# Single-residue changes in a minibinder against a LysR family substrate-binding protein

The target is a LysR family transcriptional regulator substrate-binding protein from Bifidobacterium.

Target sequence: MPDDRSSIDDIIAHLGEAVDVISTAFDADYWRGVCGMLPLGDEPLCVAVPRDHALSRRGTITLADLAGTRIRLMRRGHGGNDRARELLERMPSIDLVDIDHYDLSTFNDCAQAGDLLISKPMWANVHPQLVNVPVDWGERVSLSYGLLYPLRPQPQVCAFVGRIGRLAGATDADYLDRNAL

Starting minibinder: MEEEEEFEKLFKNKKVRLVFIDPDDKDYIIVEISVLTAAQIYIELLEEYKEDGDGDRFDKSAIEAFKELLKEEKK

Here is the predicted structure of the unmutated complex.
């Protein structure tokens, strides 16, 4: 069983055994072939900017605008942040700082240091001193939000996921790696 | 309407073990709850999240809502 320090990878390992459905943000390509996925929303990656930082007033930030900045983001191998990291690593003079998780201390530390933080629109109100600004990545860099379920789900799991999908207006084409819904 | 009635009849007494987690946060909960109640509450929370767009973290709000439901189901 996962403990309170488990990553989503550890919880996914118990999918179909100890757990039936996971409600989470996810990178669909990362889980292809591992579980079924029902995307219910989209979370384009953005940057949280200290309110007194020059970039906080921008309507959109480009990759070029980030040159010379210090940016905090999840360490490599953690969910859908890896693509953003790849793009940022191509840029000159960006100082990337690894974090292990997103909790209140993470946001506090970022704000106090005056660093930028890779973030999501759903976190717009987590910290009063940080402002989310959209990033033009030059390509789609986002997470899906929704449900992960076993490749061969039990009938009640199929029913739950299917009902959420129908109520949310999903069509059959929206389900990824679906086998029996 | 008829799908809703069929769903209620088939799954009235069935439960699912549902996990709420942000992949970048170690805080999570596993909830075993009736299929019917879980589906209704989940979709209501999702609709509120989409309407607001900048509310509290969805997964944490969902965790609190489902914890309260589990307390009431024990009655």
């Amino acid at each position: 069983m996962p403990d309170d320090r488990s990553s989503i990878d550890d919880i996914i390992a118990h999918l179909g055994e100890a757990v039936d459905v996971i409600s989470t943000a996810f990178d669909a390509d990362y889980w292809r072939g591992v579980c079924g996925m029902l995307p219910l929303g989209d979370e384009p990656l953005c940057v949280a900017v200290p309110r007194d930082h020059a970039l906080s007033r921008r309507g959109t930030i480009t990759l070029a605008d980030l040159a010379g900045t210090r940016i905090r983001l999840m360490r490599r191998g953690h969910g859908g942040n890896d693509r953003a990291r790849e793009l940022l690593e191509r840029m000159p003079s960006i100082d990337l700082v690894d974090i292990d998780h997103y909790d209140l201390s993470t946001f506090n530390d970022c704000a106090q240091a005056g660093d930028l933080l890779i973030s999501k629109p759903m976190w717009a109100n987590v910290h009063p001193q940080l402002v989310n600004v959209p990033v033009d990545w030059g390509e789609r860099v986002s997470l899906s939000y929704g449900l992960l379920y076993p490749l061969r789900p039990q009938p009640q799991v199929c029913a739950f996921v299917g009902r959420i999908g129908r109520l949310a207006g999903a069509t059959d084409a929206d389900y990824l790696d679906r086998n029996a819904l | 309407m008829e799908e809703e009635e069929e769903f209620e009849k088939l799954f009235k007494n069935k439960k699912v073990r549902l996990v709420f987690i942000d992949p970048d946060d170690k805080d999570y909960i596993i909830v075993e709850i009736s299929v019917l109640t879980a589906a209704q509450i989940y979709i209501e929370l999702l609709e509120e999240y989409k309407e607001d767009g900048d509310g509290d973290r969805f997964d944490k709000s969902a965790i609190e809502a489902f914890k309260e439901l589990l307390k009431e189901e024990k009655k």

Every structure and every effect on binding described here comes from computation, not from measurement.

1. L18N changes a leucine in the binder's first strand that rests against target Val21 and Phe160. The change is predicted to be strongly deleterious, and the starting design remains the parent sequence. The variant has no reliable modelled pose, so its contacts cannot be read. A polar amide is probably a poor substitute for leucine against these hydrophobic side chains.

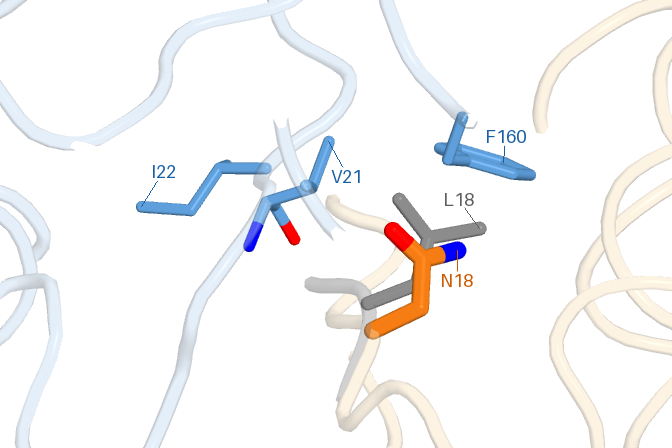
L18N near target Val21, Ile22 and Phe160, with the old side chain in gray, the new one in orange and target residues in blue. Each close-up shows one of several predicted models, with close polar atoms joined by dashes; only those that persist from model to model count as bonds in the text.

2. D24Q alters a binder loop residue that touches target Met74 and Tyr102 and shares a backbone hydrogen bond with the latter. This is predicted to be deleterious and is not kept. Gln24 loses those contacts and only grazes target Trp123. The shorter aspartate may help the loop take the shape that the backbone bond requires.

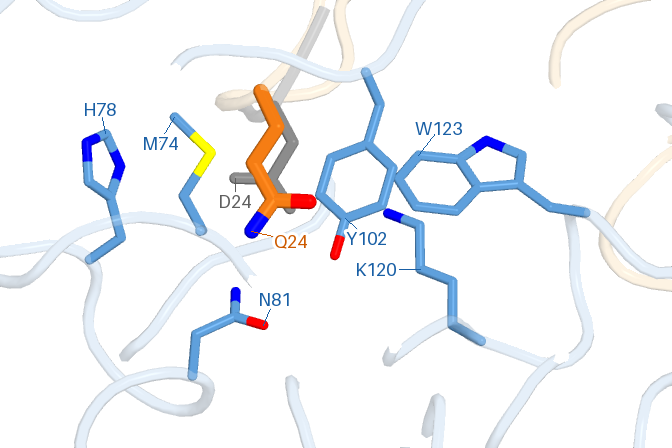
D24Q with target Met74, Tyr102, Lys120 and Trp123.

3. L18D returns to the binder leucine that lies on target Val21 and Phe160. The predicted effect is strongly deleterious, so Leu18 stays. Again, the binder cannot be placed with confidence. Asparagine and aspartate are both roughly leucine's shape, which suggests that this patch needs a nonpolar partner and rejects polar ones whether or not they are charged.

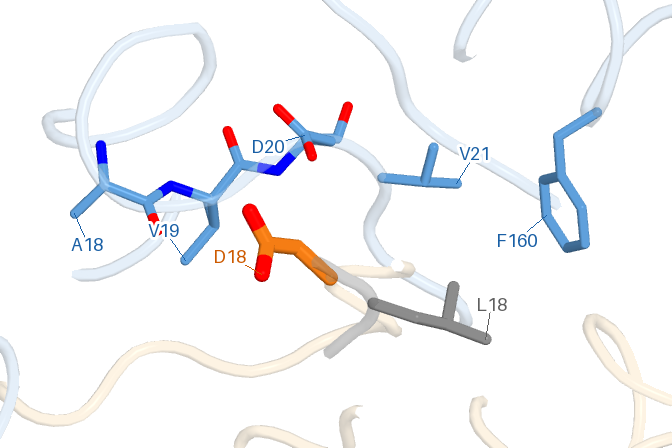
L18D laid onto the parent's pose, beside target Asp20, Val21 and Phe160.

4. K26R swaps one positive side chain for another in the binder's second strand, where the lysine just reaches target Asp4. It is predicted to be neutral, and the parent sequence is unchanged. Arg26 brushes target Arg5, Ser6 and Ser7, while elsewhere binder Tyr49 loses its hydrogen bond to target Glu43. Neither residue at position 26 engages the target much in these models, which likely explains the indifference.

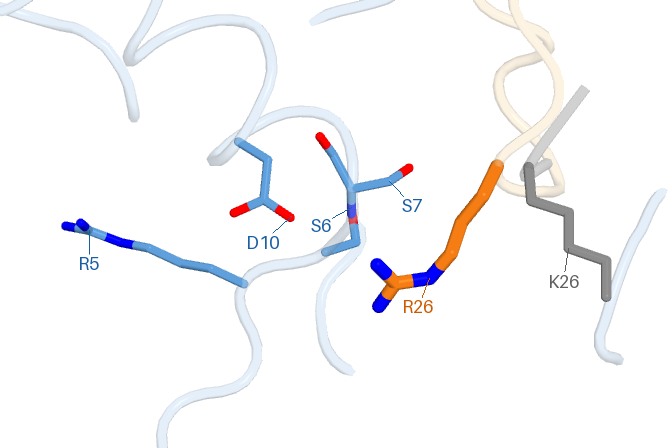
K26R with the old binder laid onto the new pose, near target Arg5, Ser6, Ser7 and Asp10.

5. V19F enlarges a residue in the binder's first strand. The valine contacts target Ile11, Val19 and Ile22, and its backbone pairs with target Val21 and Ser23. The change is predicted to be beneficial and enters the parent sequence. Phe19 keeps the same partners. Nearby, binder Arg17 gains a hydrogen bond to the backbone of target Gly16, binder Ile21 settles against target Thr24, and binder Tyr28 leaves target Ile11. Binder Lys26 also comes near the like-charged target Arg75. The gain may come from how the neighbors adjust more than from the ring's bulk.

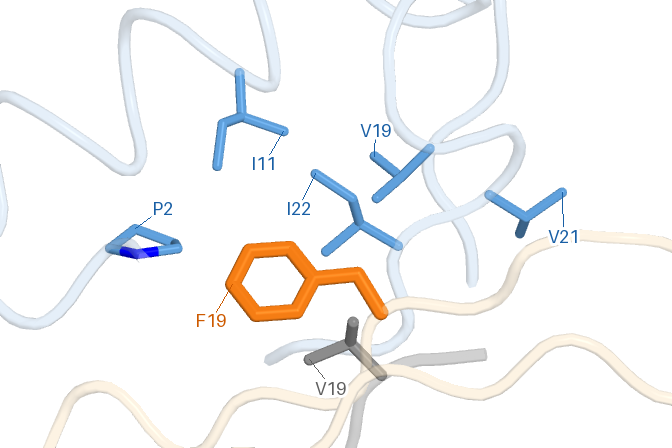
V19F among target Ile11, Val19, Val21 and Ile22.

6. R17H replaces a binder arginine that forms a salt bridge with target Asp20, hydrogen bonds to the backbone of target Gly16, Glu17 and Ala18, and lies along target Ala18 to Asp20. It is predicted to be strongly deleterious and is dropped. His17 retains the backbone pairing with target Asp20 and Val21 and offers Asp20 a hydrogen bond, but the salt bridge and the bonds to Gly16 through Ala18 disappear as the binder shifts. Histidine, shorter and mostly uncharged, probably cannot hold this target loop as arginine does.

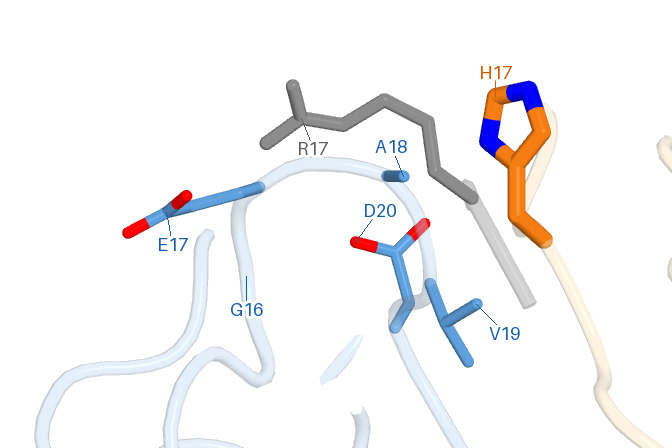
R17H beside the target stretch from Gly16 to Asp20.

7. I30M changes a residue in the binder's second strand that touches target Val19. The prediction is deleterious, so Ile30 is retained. Met30 still reaches Val19, but binder Ile21 loses its backbone hydrogen bonds to target Ser23 and Thr24. New packing against target Ile8 and Ile164 elsewhere does not make up for the change. Beta-branched isoleucine may steady the binder's sheet better than flexible methionine.

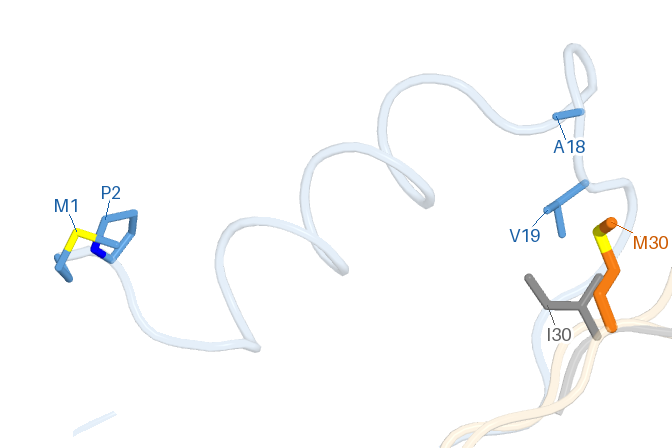
I30M with target Met1, Pro2, Ala18 and Val19.

8. R17N puts a short amide in place of the binder arginine that grips target Asp20 and the backbone of Gly16 through Ala18. This is predicted to be strongly deleterious, and Arg17 stays. Asn17 keeps only its backbone bonds to target Asp20 and Val21. The binder moves, and its Ile21 comes away from target Ser23 and Thr24. Together with step 6, this suggests that position 17 needs arginine's reach and charge on top of the backbone pairing.

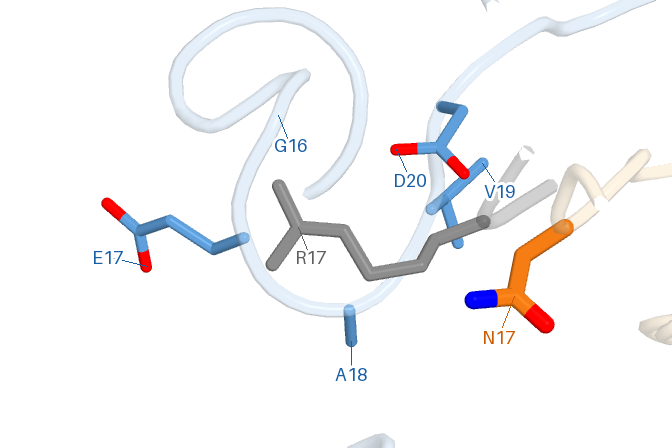
R17N alongside target Gly16, Glu17, Ala18, Val19 and Asp20.

9. Y49L affects the binder's second helix, where the tyrosine hydrogen bonds to target Glu43 and leans on target Met122 and Tyr145. Predicted to be strongly deleterious, it is discarded. Leu49 finds no lasting contact, and in the altered pose binder Ile21 loses its bonds to target Ser23 and Thr24. Since the Glu43 bond vanishes without a net penalty in step 4, the ring's packing is plausibly the greater loss.

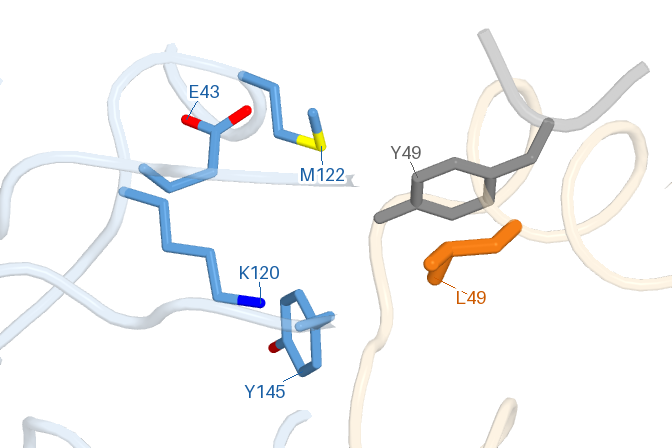
Y49L near target Glu43, Lys120, Met122 and Tyr145.

10. Y28G removes a side chain from the binder's second strand that, in the current parent, contacts target Met1. The change is predicted to be deleterious and is not carried forward. Gly28 has no stable target partner, the pose moves, and binder Ile21 again separates from target Ser23 and Thr24. Glycine is a poor strand former, and losing the ring may also take support away from the neighboring first strand.

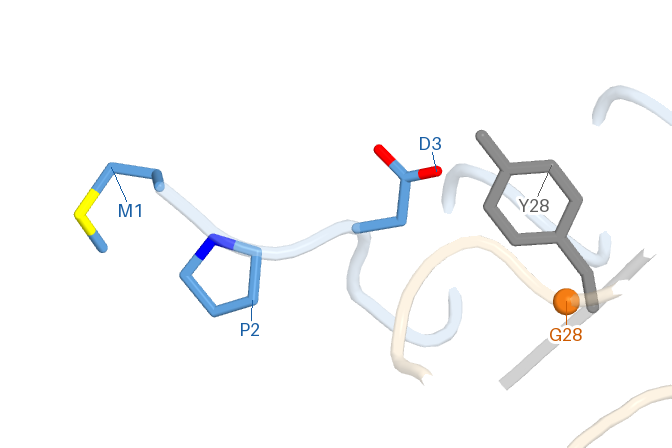
Y28G next to target Met1, Pro2 and Asp3.

11. V16G strips the side chain from a valine in the binder's first strand that nestles against target Gln156, Val157 and Phe160. Its predicted effect is strongly deleterious, so the parent keeps Val16. No trustworthy pose emerges for the variant. The likely causes are lost hydrophobic packing against the target helix and a looser backbone right beside binder Arg17.

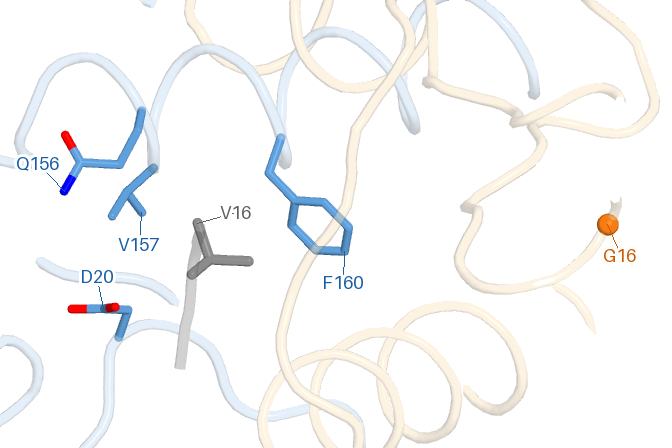
V16G laid onto the parent's pose, with target Asp20, Gln156, Val157 and Phe160.

12. F19Y adds a hydroxyl to the binder ring that sits among target Ile11, Val19 and Ile22. This is predicted to be strongly deleterious, and the parent sequence stands. Tyr19 keeps those contacts and also reaches target Ile8, but the binder shifts, and both its Tyr19 and its Ile21 lose backbone pairing with target Ser23. Fitting a polar tip into these nonpolar surroundings may pry the strands apart.

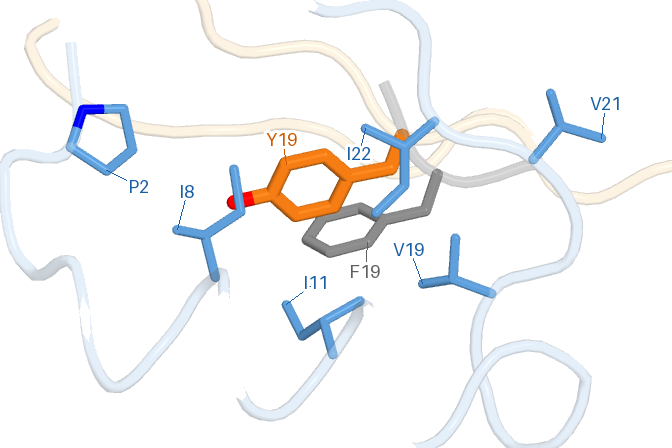
F19Y among target Ile8, Ile11, Val19 and Ile22.

13. V35F introduces an aromatic ring in the binder's second helix, where the valine abuts target Phe160. It is predicted to be strongly deleterious and is set aside. The modelled complex is too uncertain to show new contacts. Crowding is a reasonable guess, because binder Leu18, Ala38 and Ala39 already gather around Phe160.

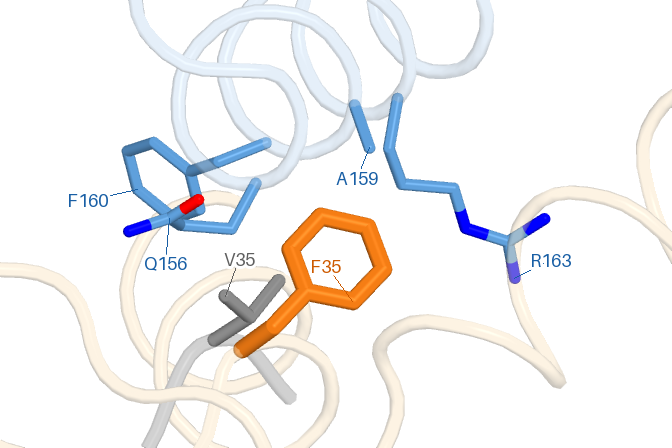
V35F facing target Gln156, Ala159, Phe160 and Arg163.

14. F20M exchanges a ring in the binder's first strand, which lies over target Ser23, for a flexible chain. The prediction is strongly deleterious, and Phe20 is kept. Met20 makes no consistent target contact, the binder repositions, and its Ile21 lets go of target Ser23 and Thr24. The phenylalanine may brace this part of the strand, giving it more importance than its modest contact suggests.

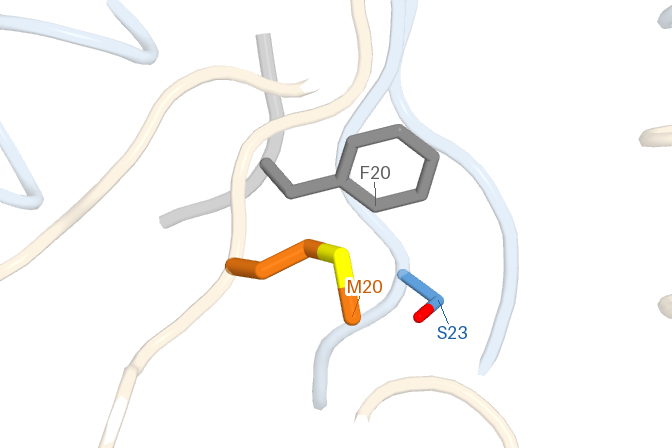
F20M beside target Ser23.

15. Y28I places a branched aliphatic residue where binder Tyr28 touches target Met1. The change is predicted to be strongly deleterious, leaving the parent as it is. Ile28 does not engage the target steadily. The pose changes, binder Phe19 loses its backbone bond to target Ser23, and binder Arg17 loses its bond to target Ala18. Isoleucine suits strands well, so the missing aromatic side chain is the likelier common cause here and in step 10. The contacts do not explain why isoleucine fares worse than glycine.

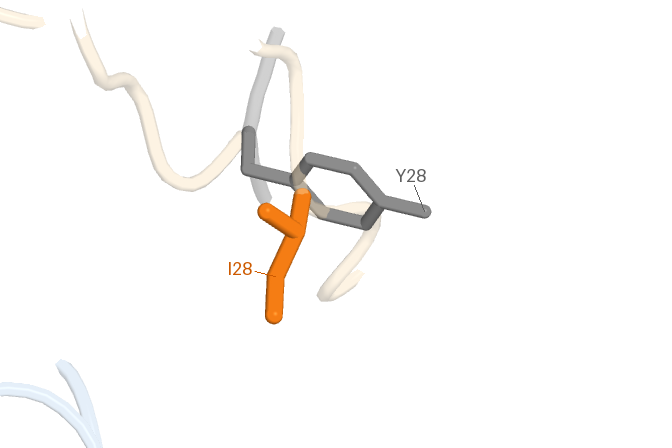
Y28I with the old binder laid onto the new pose and no target residue near enough to draw.

16. F19A trims the binder ring that contacts target Ile11, Val19 and Ile22 down to a methyl group. This is predicted to be beneficial, and the variant becomes the parent sequence. Ala19 still touches target Val19 and keeps its backbone pairing with target Val21 and Ser23. Binder Ile21 now rests against target Ile11, Ile12 and Ile22, although the Gly16 bond and Thr24 packing gained in step 5 are lost, as is the contact of binder Val16 with target Val157. Positions 19 and 21 point to the same side of the strand, so alanine probably makes room for Ile21 to fill the hydrophobic patch. With both phenylalanine and alanine favored over valine, size alone cannot explain this position, and the seating of the whole strand seems to matter more.

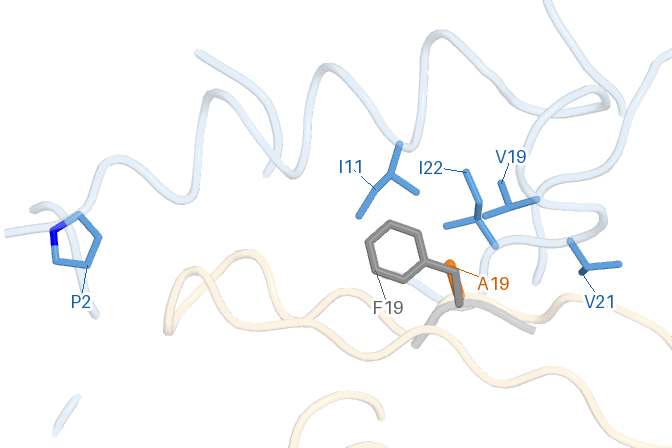
F19A among target Ile11, Val19, Val21 and Ile22.

17. L46F enlarges a leucine in the binder's second helix that meets target Leu40. It is predicted to be strongly deleterious, so Leu46 stays. Phe46 still touches Leu40, but binder Ile21 loses target Ile11 and Ile12, and binder Pro23 loses target Ala25. Binder Arg17 regains its bond to target Gly16. The local contact does not explain the result, though the larger ring may disturb packing across the interface.

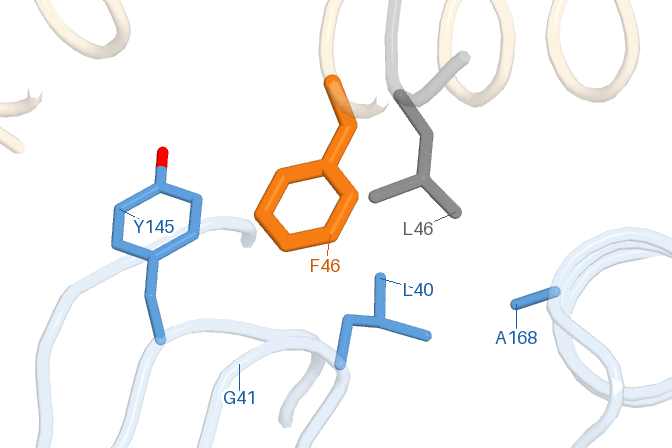
L46F near target Leu40, Gly41, Tyr145 and Ala168.

The best design overall is the one from step 16. It differs from the start only by V19A, reached by way of phenylalanine, and that net change is predicted to be strongly beneficial.

Final minibinder: MEEEEEFEKLFKNKKVRLAFIDPDDKDYIIVEISVLTAAQIYIELLEEYKEDGDGDRFDKSAIEAFKELLKEEKK

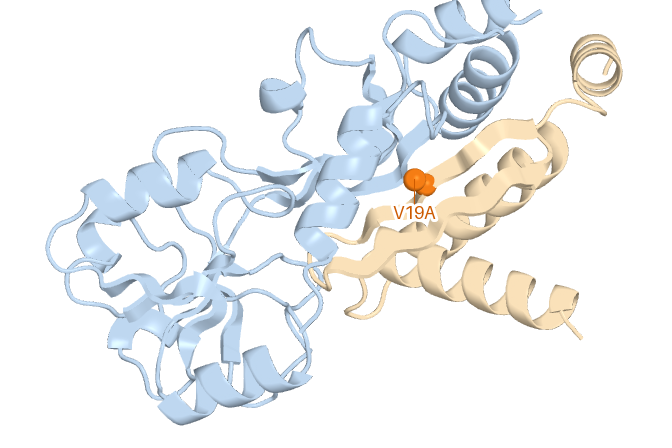
The whole final complex, with the target in pale blue, the binder in pale orange and the side chain changed by V19A as orange spheres.

Against this target, the predictions favor a binder whose first strand pairs, backbone to backbone, along target Asp20 to Ser23, with a further bond to Thr24. Many deleterious changes, even distant ones, loosen the Ser23 and Thr24 end of that pairing. Along the binder strand, the favored side chains are hydrophobic Val16 and Leu18 toward the target surface around Val21, Gln156 and Phe160, a long, positive Arg17 for target Asp20 and the loop before it, and an aromatic Phe20. Alanine does best of the residues tried at position 19, apparently by letting binder Ile21 reach the target's isoleucine cluster.

Behind that strand, the predictions favor keeping the binder's aromatic Tyr28 and branched Ile30, along with Asp24 in the loop by target Tyr102. On the binder's second helix, they favor aliphatic Val35 and Leu46 against target Phe160 and Leu40, and the ring of Tyr49 against target Tyr145. The things to avoid in the binder are polar groups at 18 or 19, glycine at 16 or 28, shorter replacements for Arg17, glutamine at 24, methionine at 20 or 30, loss of the ring at 28 or 49, and phenylalanine's added bulk at 35 or 46.